Client: The target is a DUF4440 domain-containing protein: MAGYWRSDSLRFVSTQGITYGWQATLDRYRQRYPDAASRGTLRFEIVSTELLSDDSAFLVGRFFLTRPEKGDADGYFTLLWRKIDGAWVIVVDHTG

The starting minibinder is: MLLEVFKELRYTPEESARLMAILPDRVEIDGTIVTVEMDASSPEYSNDPEYLFEMQGVELKVAMALQLRVRRAQQ

A model of the two together, with the target as the first chain:
């Protein structure tokens, strides 16, 4: 069911650099969202998805974070998908 | 349309039932634009960023499959 590739090869890219691996990405996510106030409401708008092949896809989207106490943020992101062992997973997440 | 997407993604009946309990209220389609939402501050996540991270990935996967299906339906 999971969307993010559970692998040391997962890459998460942002203005702060590249995080390699599922565990390191989760740890970074924990630092970003330590409490309810930091989390707020996340909205993801899927702008386009292109099938590059039978087993790869490229997605462009926009995120919106609404936090009553800490203020709002938005940006664009892209996801590279692969079909691995019959399941679609995100192998690169680039959030700007 | 969600049940058809779950079939395309090869979710089990148990997974599909679980997602049908939560996703219909979180998904919106406007033309070919698919939007998904999660209240990341909800007690559902109970200060558990791992479950939040996993559900973010699930919603993005479902949204990707929905958009591909909506675009196909317009052809």
């Amino acid at each position: 069911m999971a969307g993010y590739w559970r692998s040391d090869s997962l890459r998460f890219v942002s203005t702060q650099g590249i995080t390699y691996g599922w565990q390191a990405t989760l740890d970074r996510y924990r630092q970003r969202y330590p409490d309810a106030a930091s989390r707020g409401t996340l909205r993801f708008e899927i702008v386009s998805t292109e099938l590059l092949s039978d087993d790869s896809a490229f997605l462009v989207g926009r995120f919106f974070l609404t936090r009553p106490e800490k203020g709002d943020a938005d940006g664009y992101f892209t996801l590279l998908w692969r079909k691995i062992d019959g399941a679609w997973v995100i192998v690169v997440d680039h959030t700007g | 349309m969600l049940l058809e997407v779950f079939k395309e993604l090869r979710y089990t009946p148990e997974e599909s039932a679980r997602l049908m309990a939560i996703l219909p209220d979180r998904v919106e389609i406007d033309g070919t634009i698919v939007t998904v939402e999660m209240d990341a501050s909800s007690p559902e996540y109970s200060n558990d960023p791992e479950y939040l991270f996993e559900m973010q990935g699930v919603e993005l996967k479902v949204a990707m499959a929905l958009q591909l299906r909506v675009r196909r339906a317009q052809q």

Where does it sit?

Consultant: A binder strand pairs with the target's edge strand around Leu42 to Ile46, while the binder's fourth helix covers a hydrophobic surface including target Phe44, Phe77, Leu79 and Trp81. Structures and binding effects here are all computed, so experiments could disagree.

Client: What happens with binder glutamate 37 to serine and aspartate 39 to tryptophan?

Consultant: Predicted binding is weaker. Trp39 reaches target Tyr29, Tyr33 and Leu42, but Ser37 leaves target Thr41, and binder Ala40 loses its backbone hydrogen bond to target Gly40. The bulky ring may displace the loop.

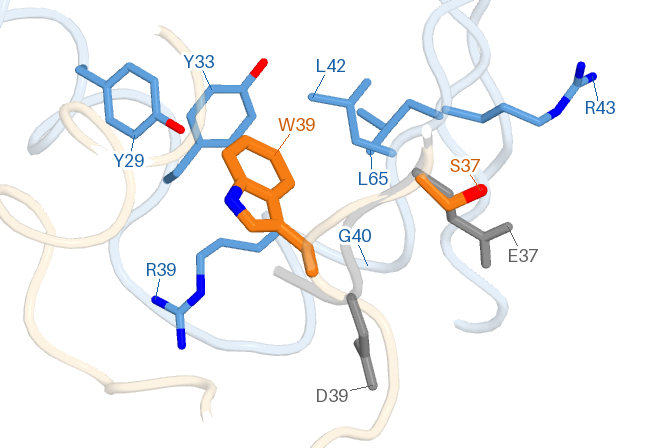
Aspartate 39 to tryptophan and glutamate 37 to serine near target Tyr33, Arg39 and Leu42, with old side chains gray, new ones orange and target residues blue. Here and below, any dashes link polar atoms that lie close in one sampled model; the description keeps to bonds found in a majority of the models.

Client: Tyrosine 11 to phenylalanine, valine 34 to tryptophan and glutamate 37 to valine?

Consultant: Predicted affinity is far lower, and the binder cannot be placed reliably. Phe11 lacks the hydroxyl that could bond to target Met1's backbone, and Trp34 might crowd the strand pairing at target Ile46.

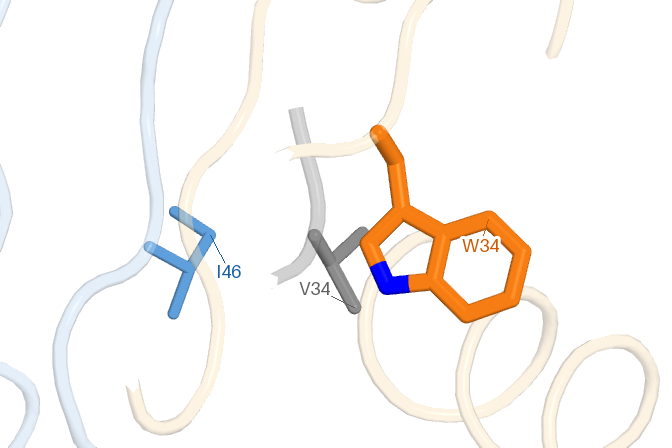
Valine 34 to tryptophan beside target Ile46, with the variant overlaid on the earlier pose.

Client: Glutamate 28 to arginine and serine 41 to threonine?

Consultant: The predicted effect is neutral. Position 28 stays off the interface, and Thr41 still meets target Ala36 and Gly40, though without the backbone hydrogen bond.

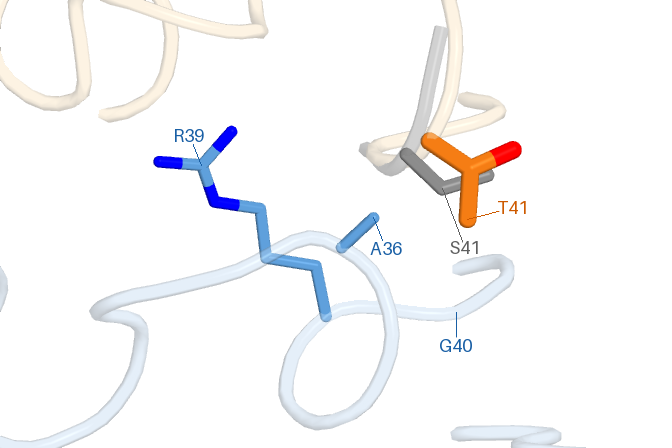
Serine 41 to threonine near target Ala36, Arg39 and Gly40.

Client: Leucine 9 to arginine and glutamate 28 to lysine?

Consultant: The modelled interaction gets weaker. Leu9 only grazes target Trp88, and neither new residue holds a contact, so the interface offers little explanation. Losing leucine may unsettle the binder's first helix.

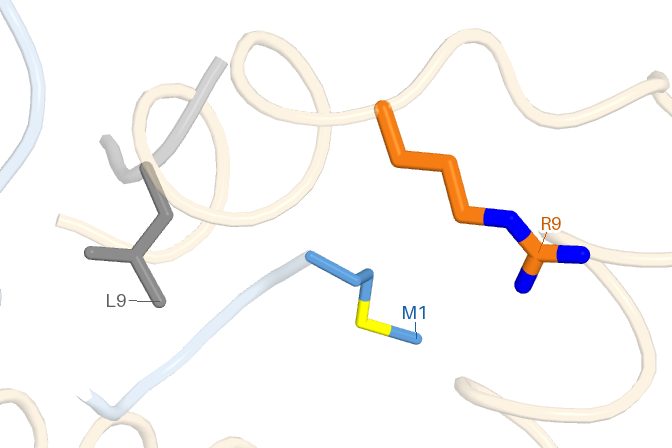
Leucine 9 to arginine with target Met1, the old binder overlaid on the new pose.

Client: Proline 49 to glutamate and leucine 68 to proline?

Consultant: The predicted effect is strongly negative, leaving no trustworthy placement. Pro49 originally rests against target Arg30, and Leu68 against target Thr49 and Leu51. A proline at 68 plausibly breaks the interface helix.

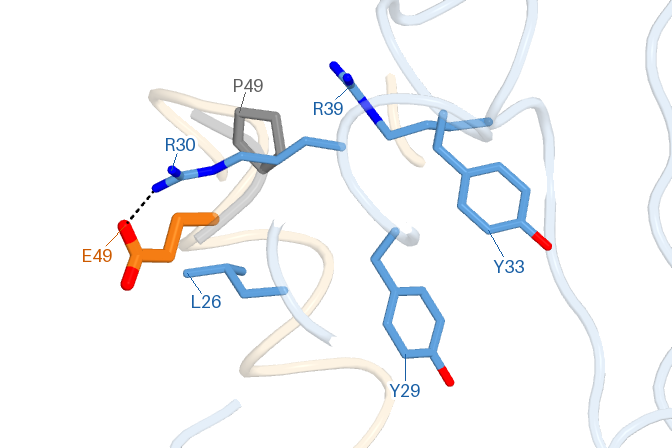
Proline 49 to glutamate near target Leu26, Tyr29 and Arg30.

Client: Arginine 18 to valine, glutamate 28 to arginine and asparagine 47 to aspartate?

Consultant: Predicted binding is about the same. Positions 18 and 28 make no lasting contact, and position 47 gives up only a faint brush with target Pro34, Asp35 and Arg39.

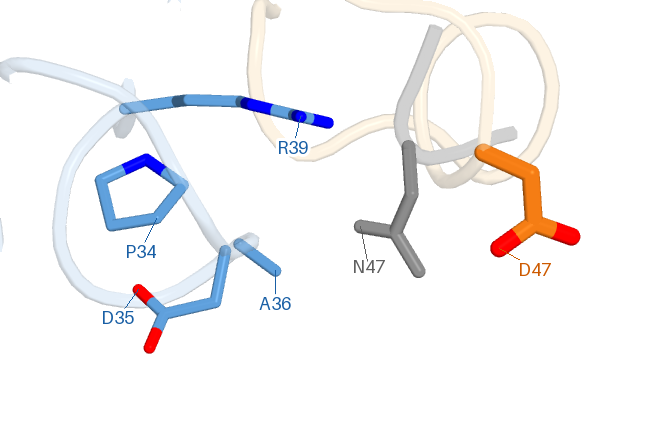
Asparagine 47 to aspartate near target Pro34, Asp35 and Arg39.

Client: Valine 36 to leucine, phenylalanine 53 to tryptophan and methionine 64 to isoleucine?

Consultant: Predicted affinity is lower. Leu36 keeps target Phe44 and Trp53 adds target Leu10, but Ile64 misses target Trp88, and binder Gln56 loses its hydrogen bond to target Tyr4. The new shapes may fit less snugly.

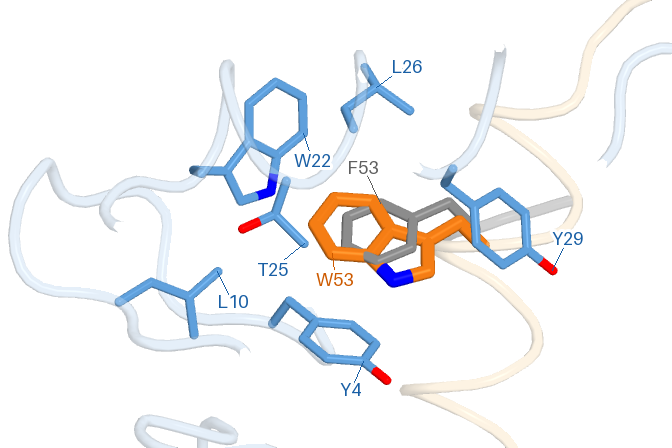
Phenylalanine 53 to tryptophan among target Tyr4, Leu10, Trp22 and Tyr29.

Client: Alanine 40 to leucine, serine 46 to alanine and glutamine 67 to asparagine?

Consultant: The modelled interaction gets stronger, and this becomes the current lead. Leu40 keeps the backbone bond to target Gly40 and adds target Tyr33 and Leu42, plausibly burying more hydrophobic surface. Ala46 skims target Arg39. The shorter Asn67 still bonds to target Thr49 but no longer to the backbone of target Ile46 and Val47. No swap can be credited alone.

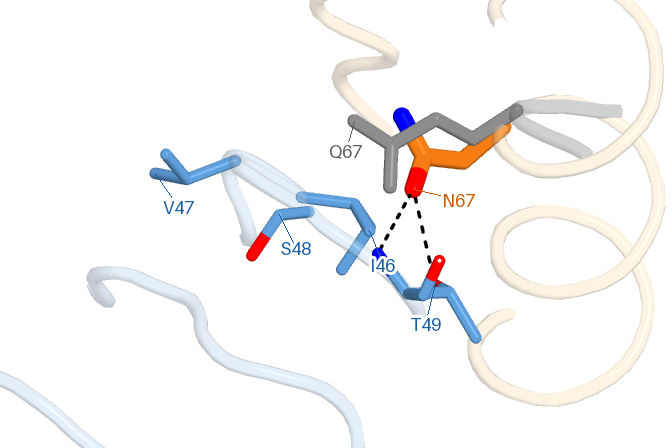
Glutamine 67 to asparagine beside target Ile46 through Thr49.

Client: On that lead, glutamate 15 to glutamine, glutamate 37 to histidine and glutamate 50 to glutamine?

Consultant: Predicted affinity hardly moves. Gln15 keeps target Met1, and position 37 shifts from target Thr41 to Arg43. Gln50 stays against target Trp22 and Leu26 without the salt bridge to target Arg6, suggesting that charge is dispensable.

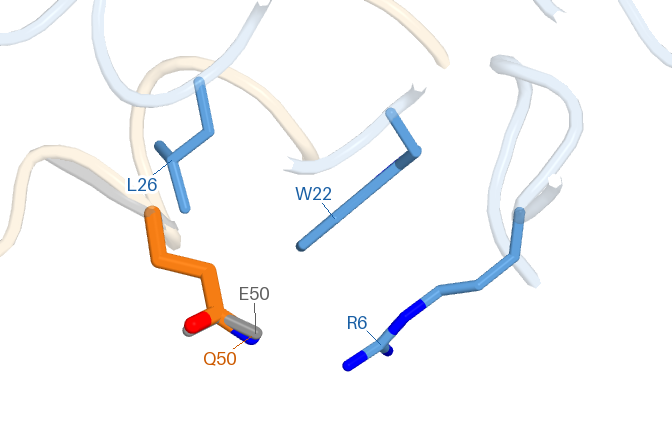
Glutamate 50 to glutamine near target Arg6, Trp22 and Leu26.

Client: Alanine 63 to valine and arginine 71 to asparagine?

Consultant: The predicted effect is negative. Val63 still meets target Ile46, while Asn71 loses arginine's contact with target Ser48. Either shorter reach at 71 or valine's poorer fit in a helix could be responsible.

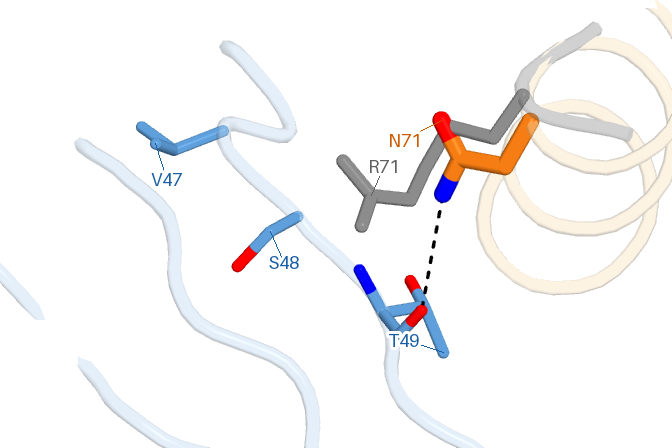
Arginine 71 to asparagine near target Val47, Ser48 and Thr49.

Client: Serine 41 to asparagine and leucine 52 to alanine?

Consultant: Predicted binding is stronger, and both swaps join the current lead. Where serine makes only glancing contact, Asn41 hydrogen bonds to target Arg39 and the backbone of target Ala36. Ala52 largely releases target Tyr29 and Tyr33, while binder Ala46 settles against target Arg39. The amide may anchor the loop, though the smaller residue at 52 could also help.

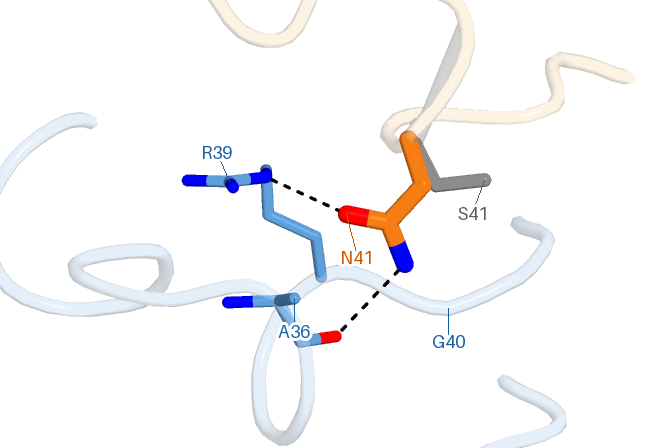
Serine 41 to asparagine beside target Ala36, Arg39 and Gly40.

Client: From there, glycine 57 to alanine and leucine 68 to isoleucine?

Consultant: The modelled interaction is essentially unchanged. Ala57 gains firmer contact with target Gly3 and Tyr4, and Ile68 keeps target Thr49 and Leu51. Binder Gln56 loses target Tyr29, perhaps offsetting the gain.

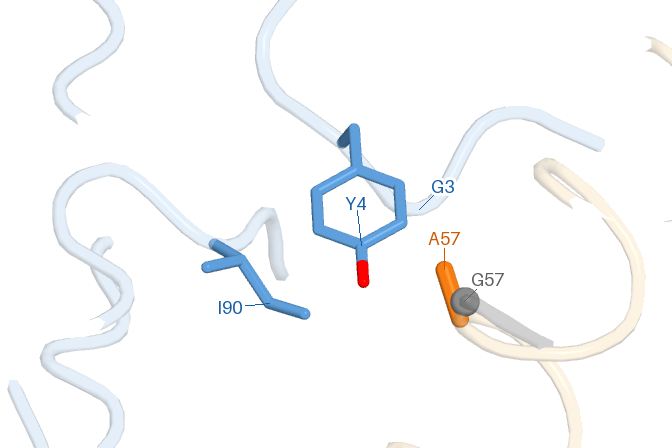
Glycine 57 to alanine near target Gly3, Tyr4 and Ile90.

Client: Arginine 10 to glycine and asparagine 67 to glutamine?

Consultant: Predicted binding holds level. Position 10 loses only a light touch on target Gly86, and Gln67 regains the backbone bonds to target Ile46 and Val47. Either amide seems to serve, hinting that the earlier gain arises at 40 or 46.

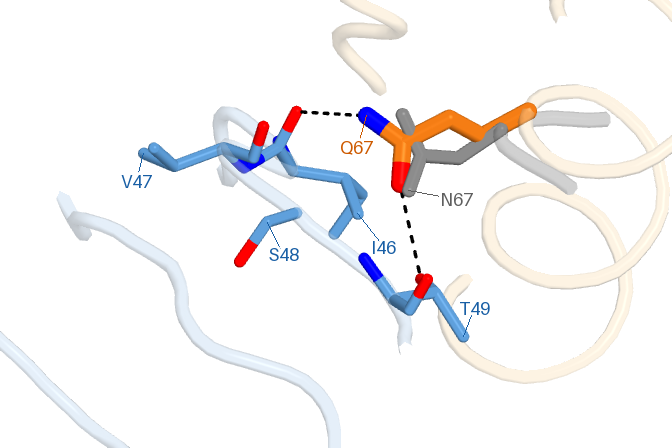
Asparagine 67 to glutamine beside target Ile46 through Thr49.

Client: Tyrosine 11 to glycine, glutamate 50 to aspartate and leucine 60 to alanine?

Consultant: Predicted affinity is much lower. Leu60 nestles among target Tyr4, Phe44, Phe77, Leu79, Trp81 and Ile90, whereas alanine reaches only Trp81, probably leaving a cavity. Gly11 also loses the hydrogen bond to target Met1, and Asp50 trades target Trp22 for a salt bridge with target Arg30.

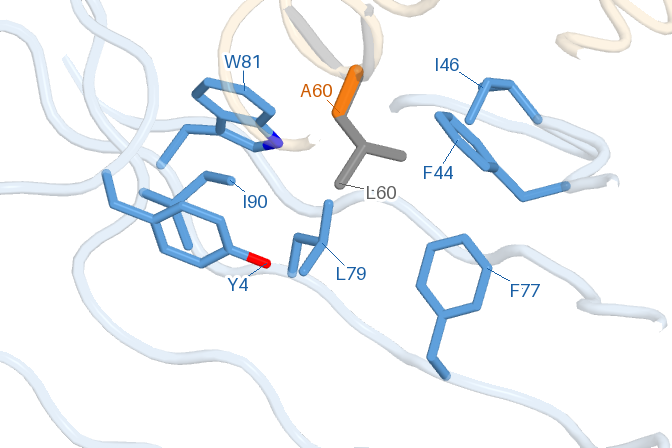
Leucine 60 to alanine among target Phe44, Phe77, Leu79 and Trp81.

Client: Valine 36 to isoleucine, asparagine 41 to serine and asparagine 67 to methionine?

Consultant: The modelled interaction gets much weaker. Ile36 preserves the pairing with target Phe44, but Ser41 drops the hydrogen bonds to target Ala36 and Arg39, and Met67 those to target Thr49. Losing both polar anchors is the likely cost.

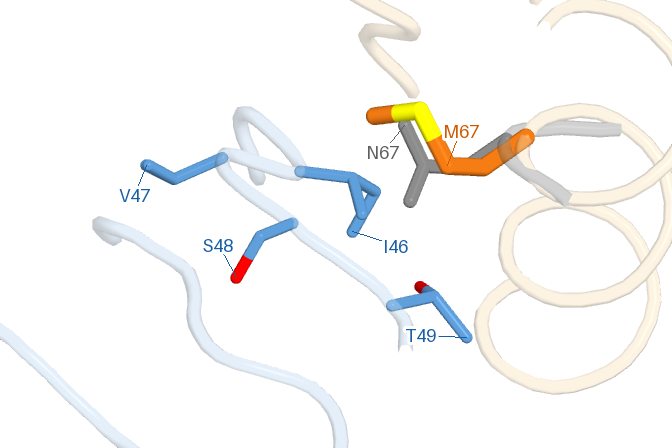
Asparagine 67 to methionine beside target Ile46 through Thr49.

Client: Asparagine 41 to aspartate and leucine 60 to aspartate?

Consultant: The predicted effect is sharply negative. Asp41 forms a salt bridge with target Arg39 but loses the bond to target Ala36. Asp60 retains only target Leu79 and Trp81, and burying a charge in that oily pocket is probably expensive.

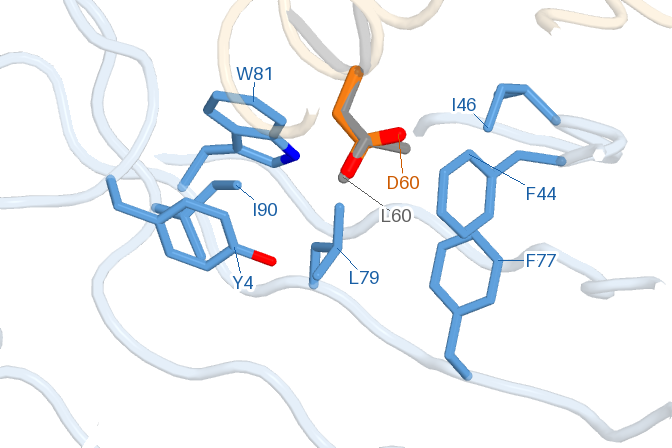
Leucine 60 to aspartate among target Phe44, Phe77, Leu79 and Trp81.

Client: Leucine 40 to tryptophan, glutamine 56 to lysine and leucine 60 to phenylalanine?

Consultant: Predicted binding is far weaker. Trp40 adds target Tyr29 and Phe60 keeps leucine's partners, but Lys56 loses the hydrogen bonds to target Tyr4 and Tyr29. A partly buried charge or crowding by the larger rings could explain it.

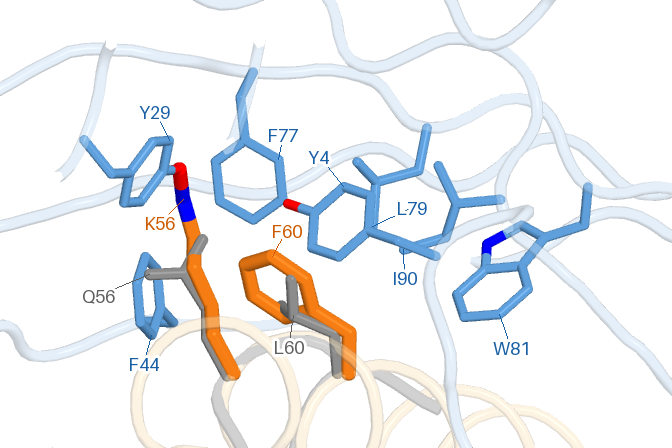
Leucine 60 to phenylalanine and glutamine 56 to lysine near target Tyr4, Tyr29, Phe44 and Trp81.

Client: Leucine 19 to alanine, threonine 32 to isoleucine and glutamate 54 to proline?

Consultant: Predicted affinity is far lower, with no dependable bound arrangement. In the current lead, Leu19 contacts target Met1, Thr32 brushes target Ile46, and Glu54 forms a salt bridge with target Arg6. Proline removes that charge and may kink the helix.

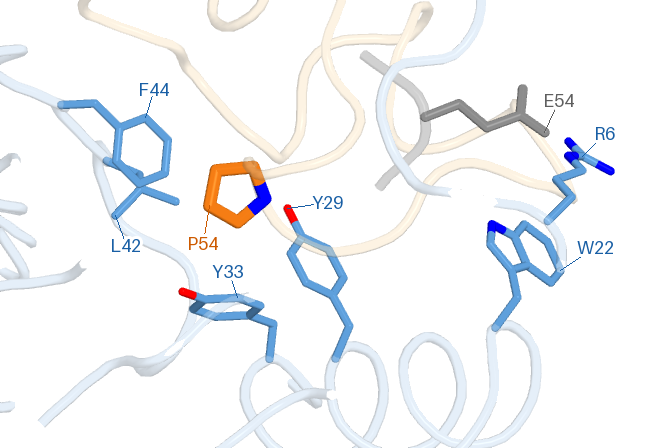
Glutamate 54 to proline near target Arg6, Trp22 and Tyr29, with the variant overlaid on the earlier pose.

Client: Arginine 10 to lysine, leucine 40 to valine and asparagine 41 to glycine?

Consultant: The modelled interaction gets weaker. Lys10 grazes target Gly86 as arginine does. Val40 no longer reaches target Arg39, and Gly41 bonds to that arginine through its backbone but loses target Ala36, probably loosening the loop.

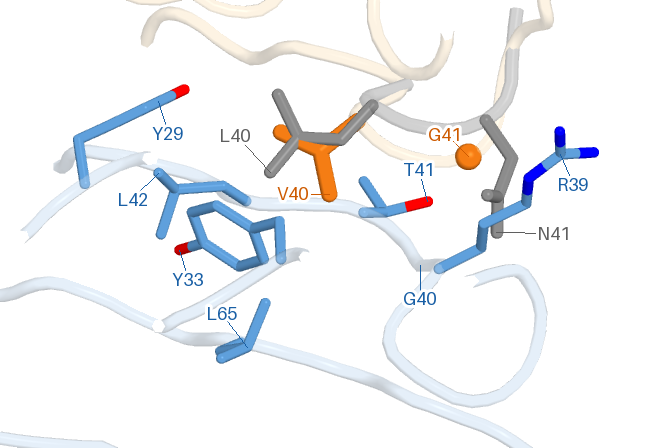
Leucine 40 to valine and asparagine 41 to glycine near target Tyr33, Arg39 and Leu42.

Client: Which design comes out best overall?

Consultant: The one carrying Leu40, Asn41, Ala46, Ala52 and Asn67. Its predicted binding is far stronger than the start's, with a confidently modelled interface: MLLEVFKELRYTPEESARLMAILPDRVEIDGTIVTVEMDLNSPEYANDPEYAFEMQGVELKVAMALNLRVRRAQQ

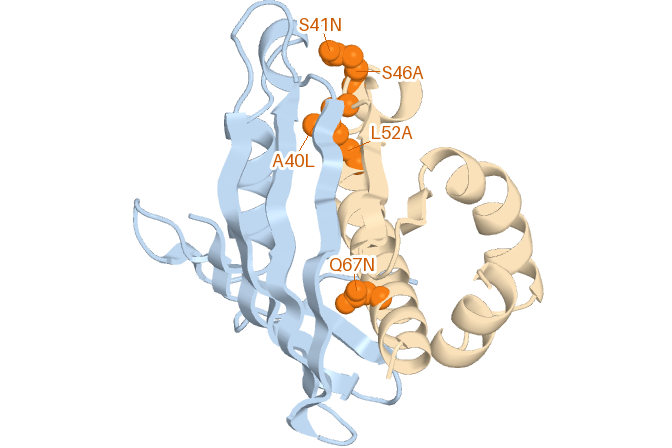
The final complex, with the target pale blue, the binder pale orange and side chains that differ from the start as orange spheres.

Client: So what does this target want from a binder?

Consultant: The predictions favor backbone pairing from binder Val34, Val36 and Met38 to the target's edge strand, followed by leucine at 40 against target Tyr33 and Leu42, and asparagine at 41 bonding to target Ala36 and Arg39. On the helix, they favor leucine at 60 in the hydrophobic pocket, flanked by Phe53 and Met64, with glutamine at 56 for the target's tyrosines and either amide at 67 for target Thr49. Binder Tyr11 is worth keeping against target Met1.

Swaps come in groups, so individual blame remains an inference. Still, the predictions argue against prolines within the interface helix, a tiny or charged residue at 60, stripping the amides from 41, 56 or 67, and adding tryptophans merely to touch more of the target.